# Side-chain replacements in a nanobody against a Pseudomonas AAA family ATPase

The target was an AAA family ATPase from Pseudomonas: MHIGIFGLSGAGKTTATKWLACNNLNYVAISASQLIKEYGGVIEYEKLGKKCISSNQDALVMAYEKFKSTHPNTLIELHSIIESEHDVVDIDIRILRELDIDAAFFIAIEPHELGRRRRSDVTKKRKIVCDSELKALQLRAIDVCQAALGDKLRIVDSVFAAAEIEKFITSTSRP

The starting nanobody, numbered sequentially rather than by an antibody scheme: EVQLVESGGGLVQAGGSLRLSCVASGISSDLDSMAWYRQPPGNERDWVATIFGDGTVYADSVKGRFTVSRDNAKNTLYLQMNSLEPEDTATYYCWDMSSMIWGQGTLVTVSS

A model of the two together, with the target as the first chain:
Amino acid sequence: MHIGIFGLSGAGKTTATKWLACNNLNYVAISASQLIKEYGGVIEYEKLGKKCISSNQDALVMAYEKFKSTHPNTLIELHSIIESEHDVVDIDIRILRELDIDAAFFIAIEPHELGRRRRSDVTKKRKIVCDSELKALQLRAIDVCQAALGDKLRIVDSVFAAAEIEKFITSTSRP
Amino acid sequence: EVQLVESGGGLVQAGGSLRLSCVASGISSDLDSMAWYRQPPGNERDWVATIFGDGTVYADSVKGRFTVSRDNAKNTLYLQMNSLEPEDTATYYCWDMSSMIWGQGTLVTVSS
């Protein structure tokens, strides 16, 4: 079972995937950023151009196919949009389909909470945007996921995300 | 301000039907990014159904028995629940993904 975990940067994807992998030892957690970095891609937000994004996504597809070949159950952290210093770019829906994931969860987060988390994160330089812009950005990110994944996608509130995803994992692991 | 108010819950015998309503206020959209959830007594919230754009997706446990519809003129989302089972006993919530607002819930009790 290969599960995609989507959400805006700061939505809690890493916290959820770590918790899920710790509580479901047959699943291995990995991030798209780790796979891209290991295959020589560029992951710096302020340096991402359209050509770098395309190259990284080709590398991601190849790296994830290899990763899946040795790991029968995976939780992969993904983005459906890229926020760069110059623009917001939708991930090509063909790339999201080529990842060949079985189920996907989009972690939706209250925009004010997301803004608060982003402002307190000293490890990343991000453009500061208001709550209404974060709201619109999240809906845009969901739209890209819905277009690519259809009925494989479930949109979950960040407050309940880990529990809801675990319920899915345990229900699909039983005969 | 977005507010969601569920209604239509109650006591029903197994095999019966209920229609839940979620009346929305302060929403400027056509109720096109919403979901139904339920919380069984002593358990976590369960996803029931999602409407996003023109698409509707259902949990496997309710497919063929439950139907989501909307009336944009009344700002109301509906959940038609048929062939109810005791396992459907829960507090039912509507959720607006755009505002991230949850309703207060309406209790459905299905007697065996």

Every structure and every effect on binding described here was predicted by computation, and none was measured.

## CDR3 and the neighbouring loops

Candidate 1 was Ser33→Ala + Ser99→Asp, a probable improvement in predicted binding. In CDR3, Ser99 had only grazed target Lys135, whereas Asp99 formed a salt bridge with that helix residue. Position 33 in CDR1 made no lasting contact before or after. The new charge pair was the likelier cause, though it was not tested alone. This candidate became the template, the design on which further replacements were made.

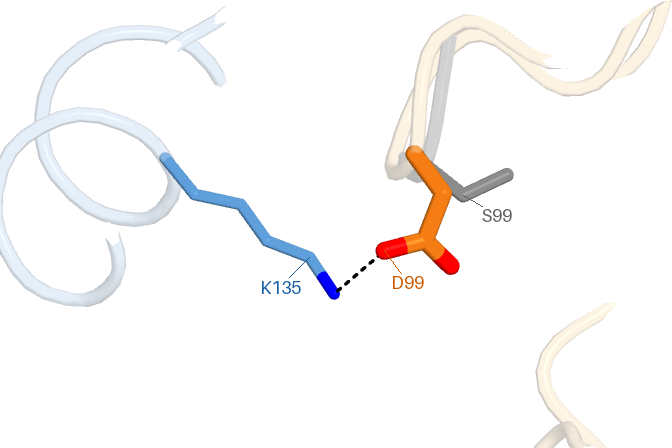
Ser99→Asp beside target Lys135, with the old side chain in gray, the new one in orange and the target in blue. Each close-up shows one of several predicted models, with close polar atoms joined by dashes; only those that persist from model to model count as bonds in the text.

Candidate 2, the Gly53→Asn + Met100→Ile variant, was predicted to be a far weaker binder than the template. Met100 had rested against target Ala108, Ile109 and Glu110, where a strand runs into a loop, and against target Asp157. Gly53 in CDR2 had no steady partner. The variant could not be placed reliably on the target, so no new contacts explained the loss. The template stayed.

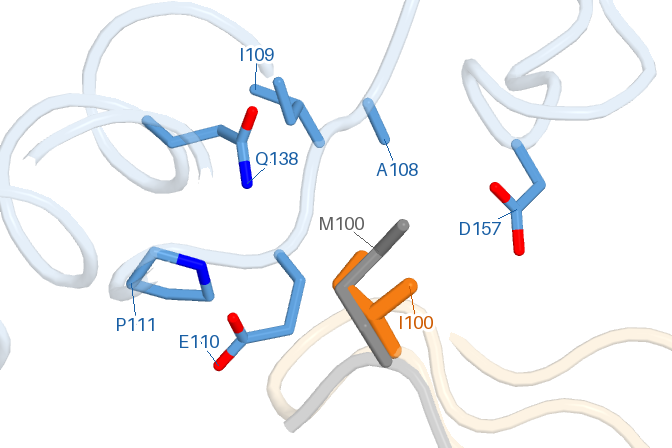
Met100→Ile among target Ala108, Ile109, Glu110 and Asp157.

With Asp30→Ser + Phe52→Leu + Met97→Ile + Met100→Ile, candidate 3 was expected to hold the target more tightly. Leu52 in CDR2 kept the phenylalanine's contacts with target Ile142, Gln146 and Ile155 but no longer reached Asp143. Ile97, like the methionine, lay against target Ile155. Ile100 stayed on target Ala108, Ile109 and Glu110 while leaving Asp157. Binder Ser98 settled against target Leu139, and position 30 remained outside the interface.

Compact hydrophobic side chains may have suited this surface by covering its nonpolar parts without crowding the aspartates. No single replacement could be credited, and Ile100 had now appeared in both a loss and a gain. All four entered the template.

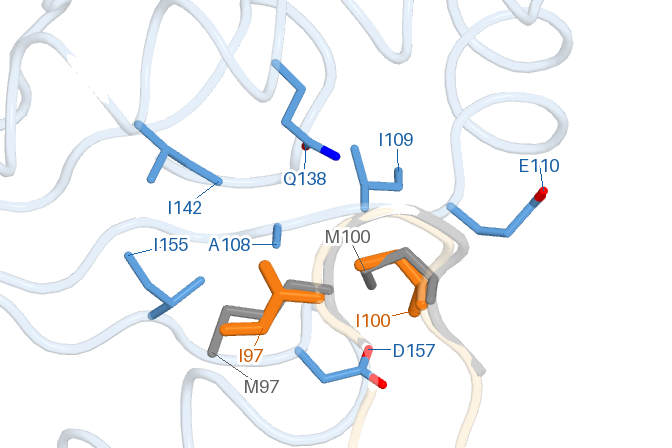
Met100→Ile and Met97→Ile with target Ala108, Ile109, Glu110, Ile142 and Ile155.

In candidate 4, Asp99→Glu + Ile100→Lys rendered the binder far less potent in predicted binding. No dependable arrangement remained to preserve the salt bridge to target Lys135 or the contacts along target Ala108 to Glu110. Burying a lysine's charge where isoleucine had been was a plausible penalty, although the longer acid at 99 could have contributed. Neither replacement was kept.

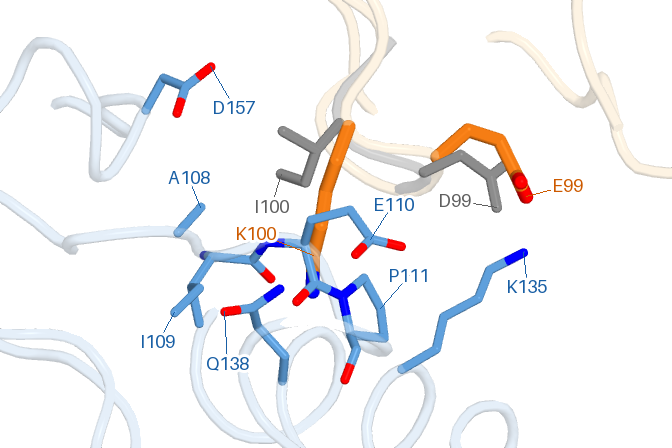
Ile100→Lys and Asp99→Glu, laid onto the template's pose, near target Ala108, Ile109, Glu110 and Lys135.

With Ser98→Glu + Ile100→Val in place, candidate 5 appeared in the prediction to underperform the template by a wide margin. Glu98 still met target Leu139, and Val100 still met target Ala108, Ile109 and Glu110, so the contacts did not explain the drop. A carboxylate beside a leucine, or a looser fit from the smaller valine, might have been responsible. The template was retained.

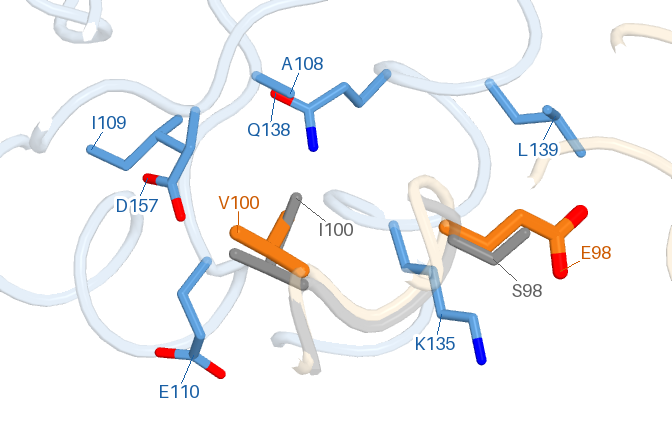
Ile100→Val and Ser98→Glu with target Ala108, Ile109, Glu110 and Leu139.

## CDR2 and CDR3 around target Ile155

Candidate 6 was Leu52→Met + Ile97→Lys + Ser98→Asp + Asp99→Asn, a probable severe impairment of computed binding. Leu52 and Ile97 had both leaned on target Ile155, Ser98 on target Leu139, and Asp99 had paired with target Lys135. The variant had no trustworthy placement and was dropped. It put charges at positions facing hydrophobic residues while neutralizing the one facing a lysine, and any of these changes could have hurt.

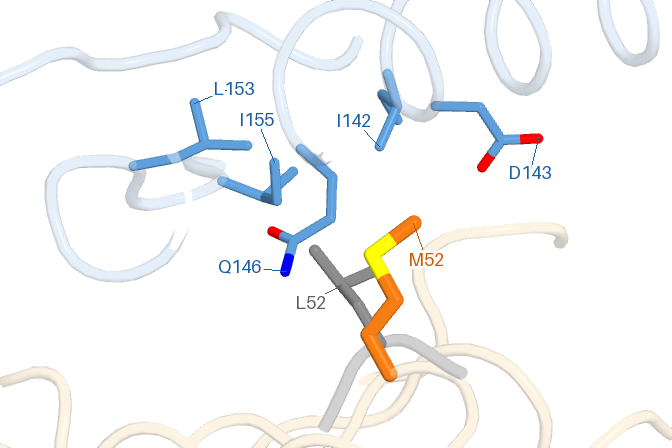
Leu52→Met, laid onto the template's pose, near target Ile142, Gln146 and Ile155.

Candidate 7, the Val57→Tyr + Asp99→Tyr variant, was about the same as the template in predicted binding. Val57 had touched target Asp151, whereas Tyr57 reached target Gln146 and Gly150. Tyr99 gave up the salt bridge but lay along target Lys135 and hydrogen-bonded to it. Binder Glu44 and Tyr58 gained backbone hydrogen bonds to target Lys167 and Asp151, respectively, while Leu52 shifted from target Ile155 to Asp143. Gains and losses may have cancelled, and the template was unchanged.

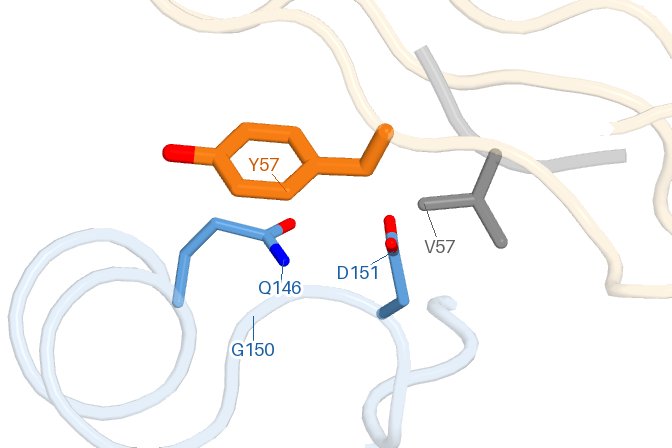
Val57→Tyr beside target Gln146, Gly150 and Asp151.

With Ile97→Gly + Asp99→Ser, candidate 8 was expected to hold the target far more weakly. No reliable complex emerged. Glycine removed the side chain that had met target Ile155 and probably loosened CDR3, while serine could not form the salt bridge to target Lys135. The two effects could not be separated, and both replacements were discarded.

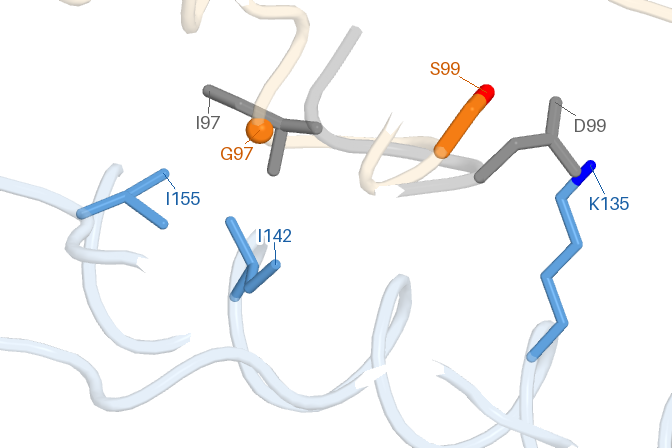
Ile97→Gly and Asp99→Ser with target Lys135, Ile142 and Ile155.

In candidate 9, Leu52→Phe + Val57→Tyr + Ile97→Asn + Asp99→Pro left the binder much less potent in modelled binding. Its position on the target was uncertain. Phe52 and Tyr57 had each been accommodated in earlier designs, which cast more suspicion on CDR3. There, asparagine offered a polar amide to target Ile155, and proline both constrained the backbone and removed the charge facing target Lys135. The template stood.

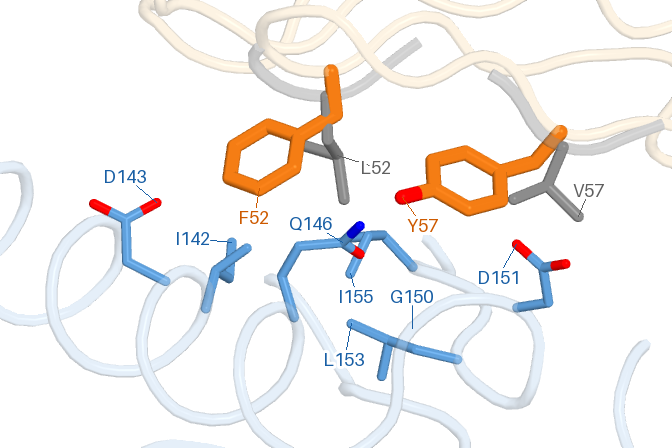
Leu52→Phe and Val57→Tyr, laid onto the template's pose, near target Ile142, Gln146, Asp151 and Ile155.

With Ser29→Ala + Leu52→Ile + Gly53→Asn + Gly55→Asn in place, candidate 10 appeared to roughly match the template's predicted binding. Ile52 kept target Ile155 but lost the leucine's contacts with Ile142 and Gln146 on the target helix. Asn53 and Asn55 brushed target Asp143 and Gln146, respectively, where the glycines had made no steady contact. Position 29 stayed clear of the target. A loss at 52 could have masked a gain nearby. Nothing was carried forward.

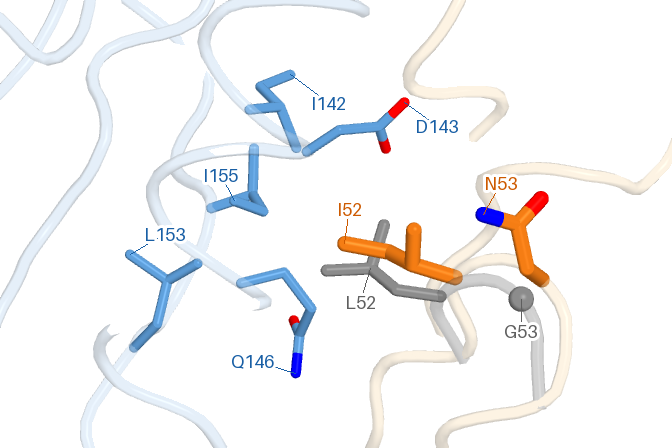
Leu52→Ile and Gly53→Asn with target Ile142, Asp143, Gln146 and Ile155.

Candidate 11 was Trp95→Met + Ile97→Ala, a probable large impairment of predicted binding. The broad ring of Trp95 had covered the target strand at Ile155, Val156 and Asp157, with binder Ile97 alongside. With both side chains reduced, no convincing bound position was found, presumably because too little hydrophobic surface remained to cover the strand. The pair was rejected.

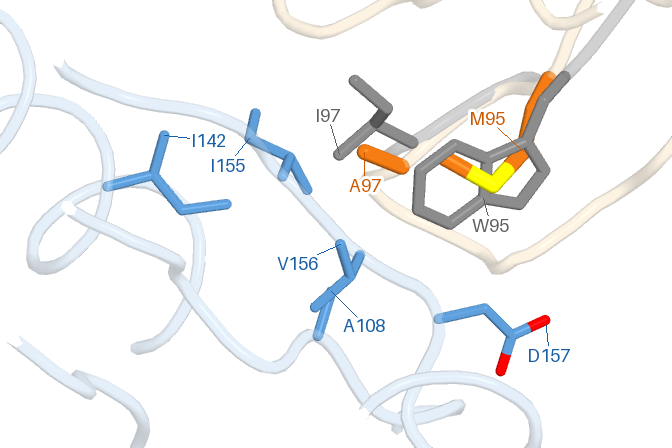
Trp95→Met and Ile97→Ala with target Ile155, Val156 and Asp157.

Candidate 12, the Leu52→Ile + Val57→Ile variant, was computed to be a weaker binder than the template. Ile57 touched target Asp151 just as valine had. Ile52 retained target Gln146 and Ile155 but again missed Ile142. This suggested that leucine, which branches farther from the backbone, spanned the gap between the target's helix and strand better than its isomer. The template was kept.

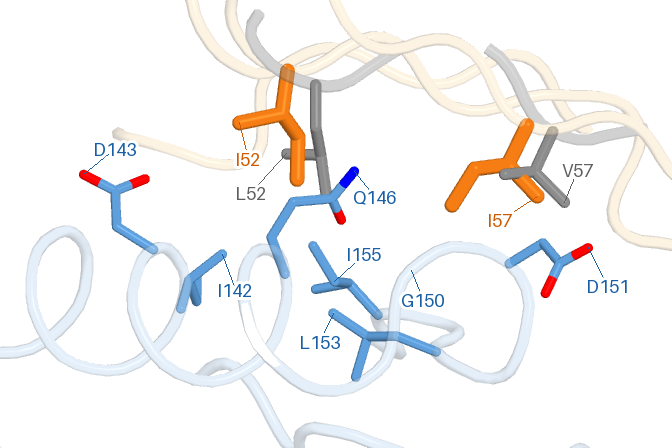
Leu52→Ile and Val57→Ile with target Ile142, Gln146, Asp151 and Ile155.

With Leu52→Ser + Ser98→Gly, candidate 13 was expected to grip the target much more weakly. Ser52 sustained none of the leucine's contacts with target Ile142, Gln146 and Ile155. Gly98 only skimmed target Pro111, Lys135 and Leu139, whereas serine had sat against the last of these. An uncovered hydrophobic patch and a more flexible CDR3 were both plausible causes. Neither replacement was adopted.

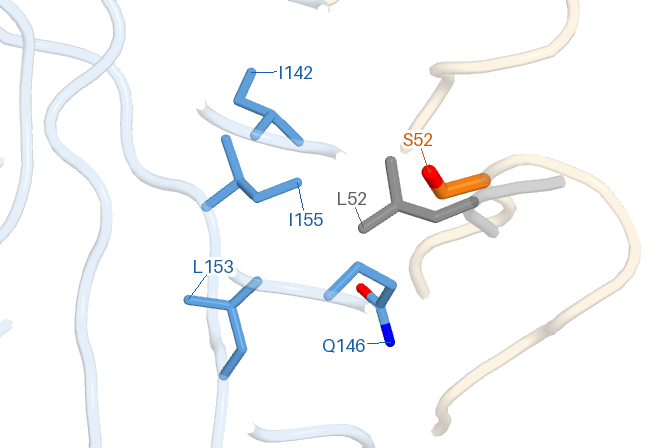
Leu52→Ser with target Ile142, Gln146, Leu153 and Ile155.

In candidate 14, Leu52→Thr + Ser98→Val rendered the binder far less potent in computed binding. Thr52 kept only a glancing contact with target Gln146, while Val98 stayed against target Leu139. Binder Asp54 picked up target Gln146, but framework Tyr37 lost its hydrogen bond to the backbone of target Ile155. As with serine, a short polar residue at 52 seemed a poor substitute for leucine, though it again came with a change at 98. The template remained.

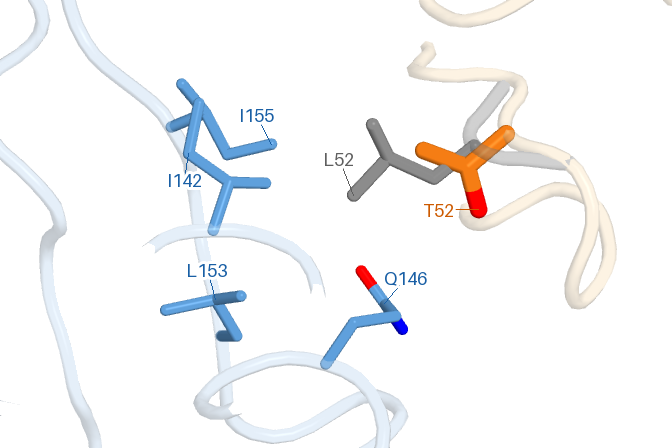
Leu52→Thr with target Ile142, Gln146, Leu153 and Ile155.

With Ile97→Val + Asp99→Glu in place, candidate 15 appeared to fall below the template in predicted binding. Val97 still met target Ile155, and Glu99 still formed a salt bridge with target Lys135, so the contacts gave no explanation. Fit may have mattered, since valine is a carbon smaller than isoleucine and glutamate a carbon longer than aspartate. Both were set aside.

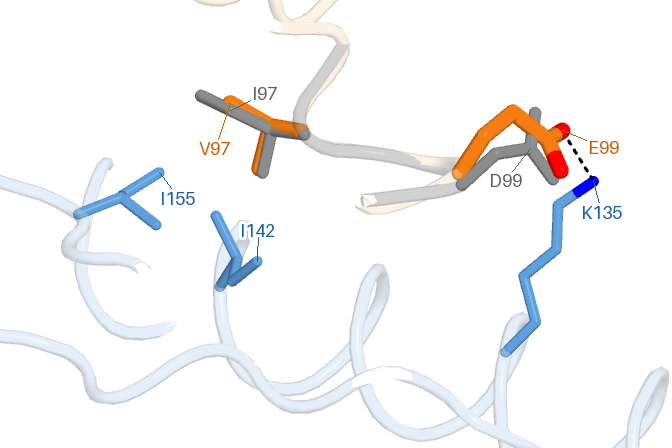
Ile97→Val and Asp99→Glu with target Lys135, Ile142 and Ile155.

## The surfaces near target Gln146 and Ala108

Candidate 16 was Gly53→Asn + Gly55→Asn, a probable improvement in predicted binding. Where the glycines had lacked steady partners, Asn53 lightly touched target Asp143 and Asn55 lightly touched target Gln146. Binder Asp99 also rested against target Lys135 in addition to its salt bridge. Such modest contacts hardly explained the gain, and replacing flexible glycines may also have steadied CDR2. This candidate became the template.

The same pair had brought no net gain in candidate 10, pointing to a cost from Ile52 there, or less plausibly from Ala29. Asn53 and Ile100 also now coexisted despite their poor showing in candidate 2, so their effect evidently depended on the surrounding sequence.

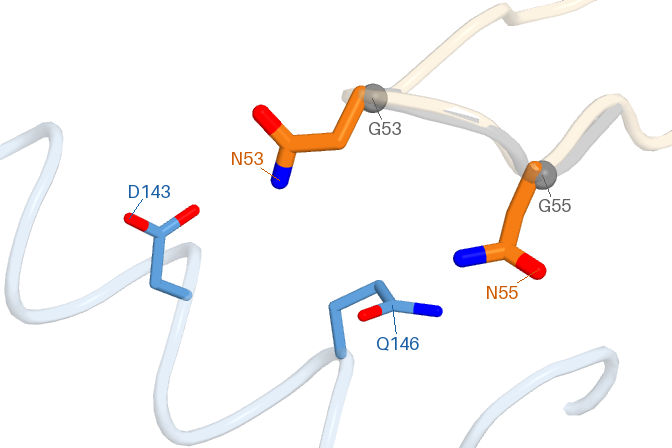
Gly53→Asn and Gly55→Asn beside target Asp143 and Gln146.

Candidate 17, the Val57→Tyr + Ile100→Trp variant, was predicted to be a far weaker binder than the template. Tyr57 again traded target Asp151 for Gln146 and Gly150. Trp100 kept the isoleucine's partners and added target Asp157, but binder Asp99 lost its close fit against target Lys135, and framework Trp102 lost target Phe160. Because Tyr57 had been tolerated in candidate 7, the bulky tryptophan displacing its neighbours was the likelier cause. Neither replacement was kept.

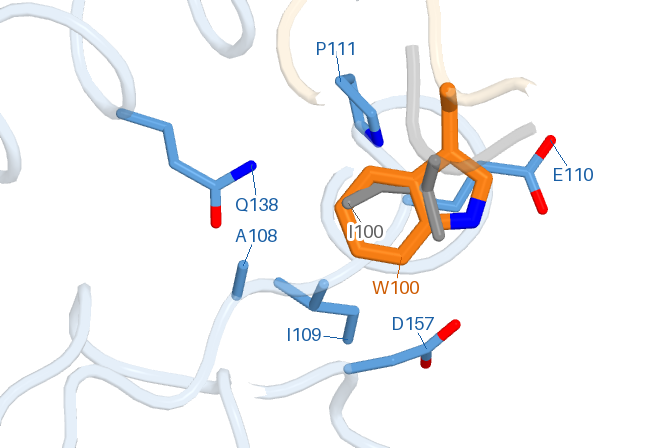
Ile100→Trp among target Ala108, Ile109, Glu110 and Asp157.

## The whole interface

Candidate 16 was the best design overall, with a confidently modelled interface and far better predicted binding than the starting nanobody. It carried Asp30→Ser + Ser33→Ala + Phe52→Leu + Gly53→Asn + Gly55→Asn + Met97→Ile + Ser99→Asp + Met100→Ile.

Its sequence: EVQLVESGGGLVQAGGSLRLSCVASGISSSLDAMAWYRQPPGNERDWVATILNDNTVYADSVKGRFTVSRDNAKNTLYLQMNSLEPEDTATYYCWDISDIIWGQGTLVTVSS

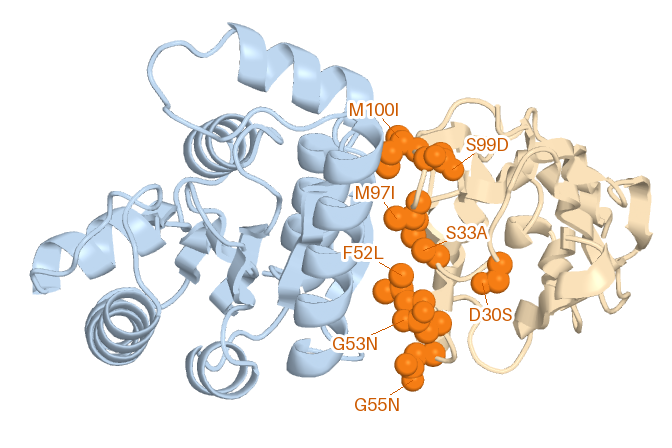
The final complex, with the target in pale blue, the binder in pale orange and the side chains that differ from the start as orange spheres.

The predictions favored closely fitted hydrophobic cover for target Ile155, supplied by binder Leu52, Trp95 and Ile97, and a medium-sized Ile100 against target Ala108 to Glu110. Around this core, they favored Asp99 opposite target Lys135, a small Ser98 beside target Leu139, and asparagines together at binder positions 53 and 55. The unvaried framework completed the interface, with Tyr37, Asp46 and Trp47 meeting target Glu164, Lys167 and Arg154, respectively, and Trp102 meeting target Asp157 and Phe160.

The predictions disfavored designs with short polar residues or isoleucine at binder position 52, reduced bulk at 95, smaller or polar residues at 97, an acid at 98, or lysine or tryptophan at 100. Because replacements always came in groups, these preferences for individual positions remained inferences.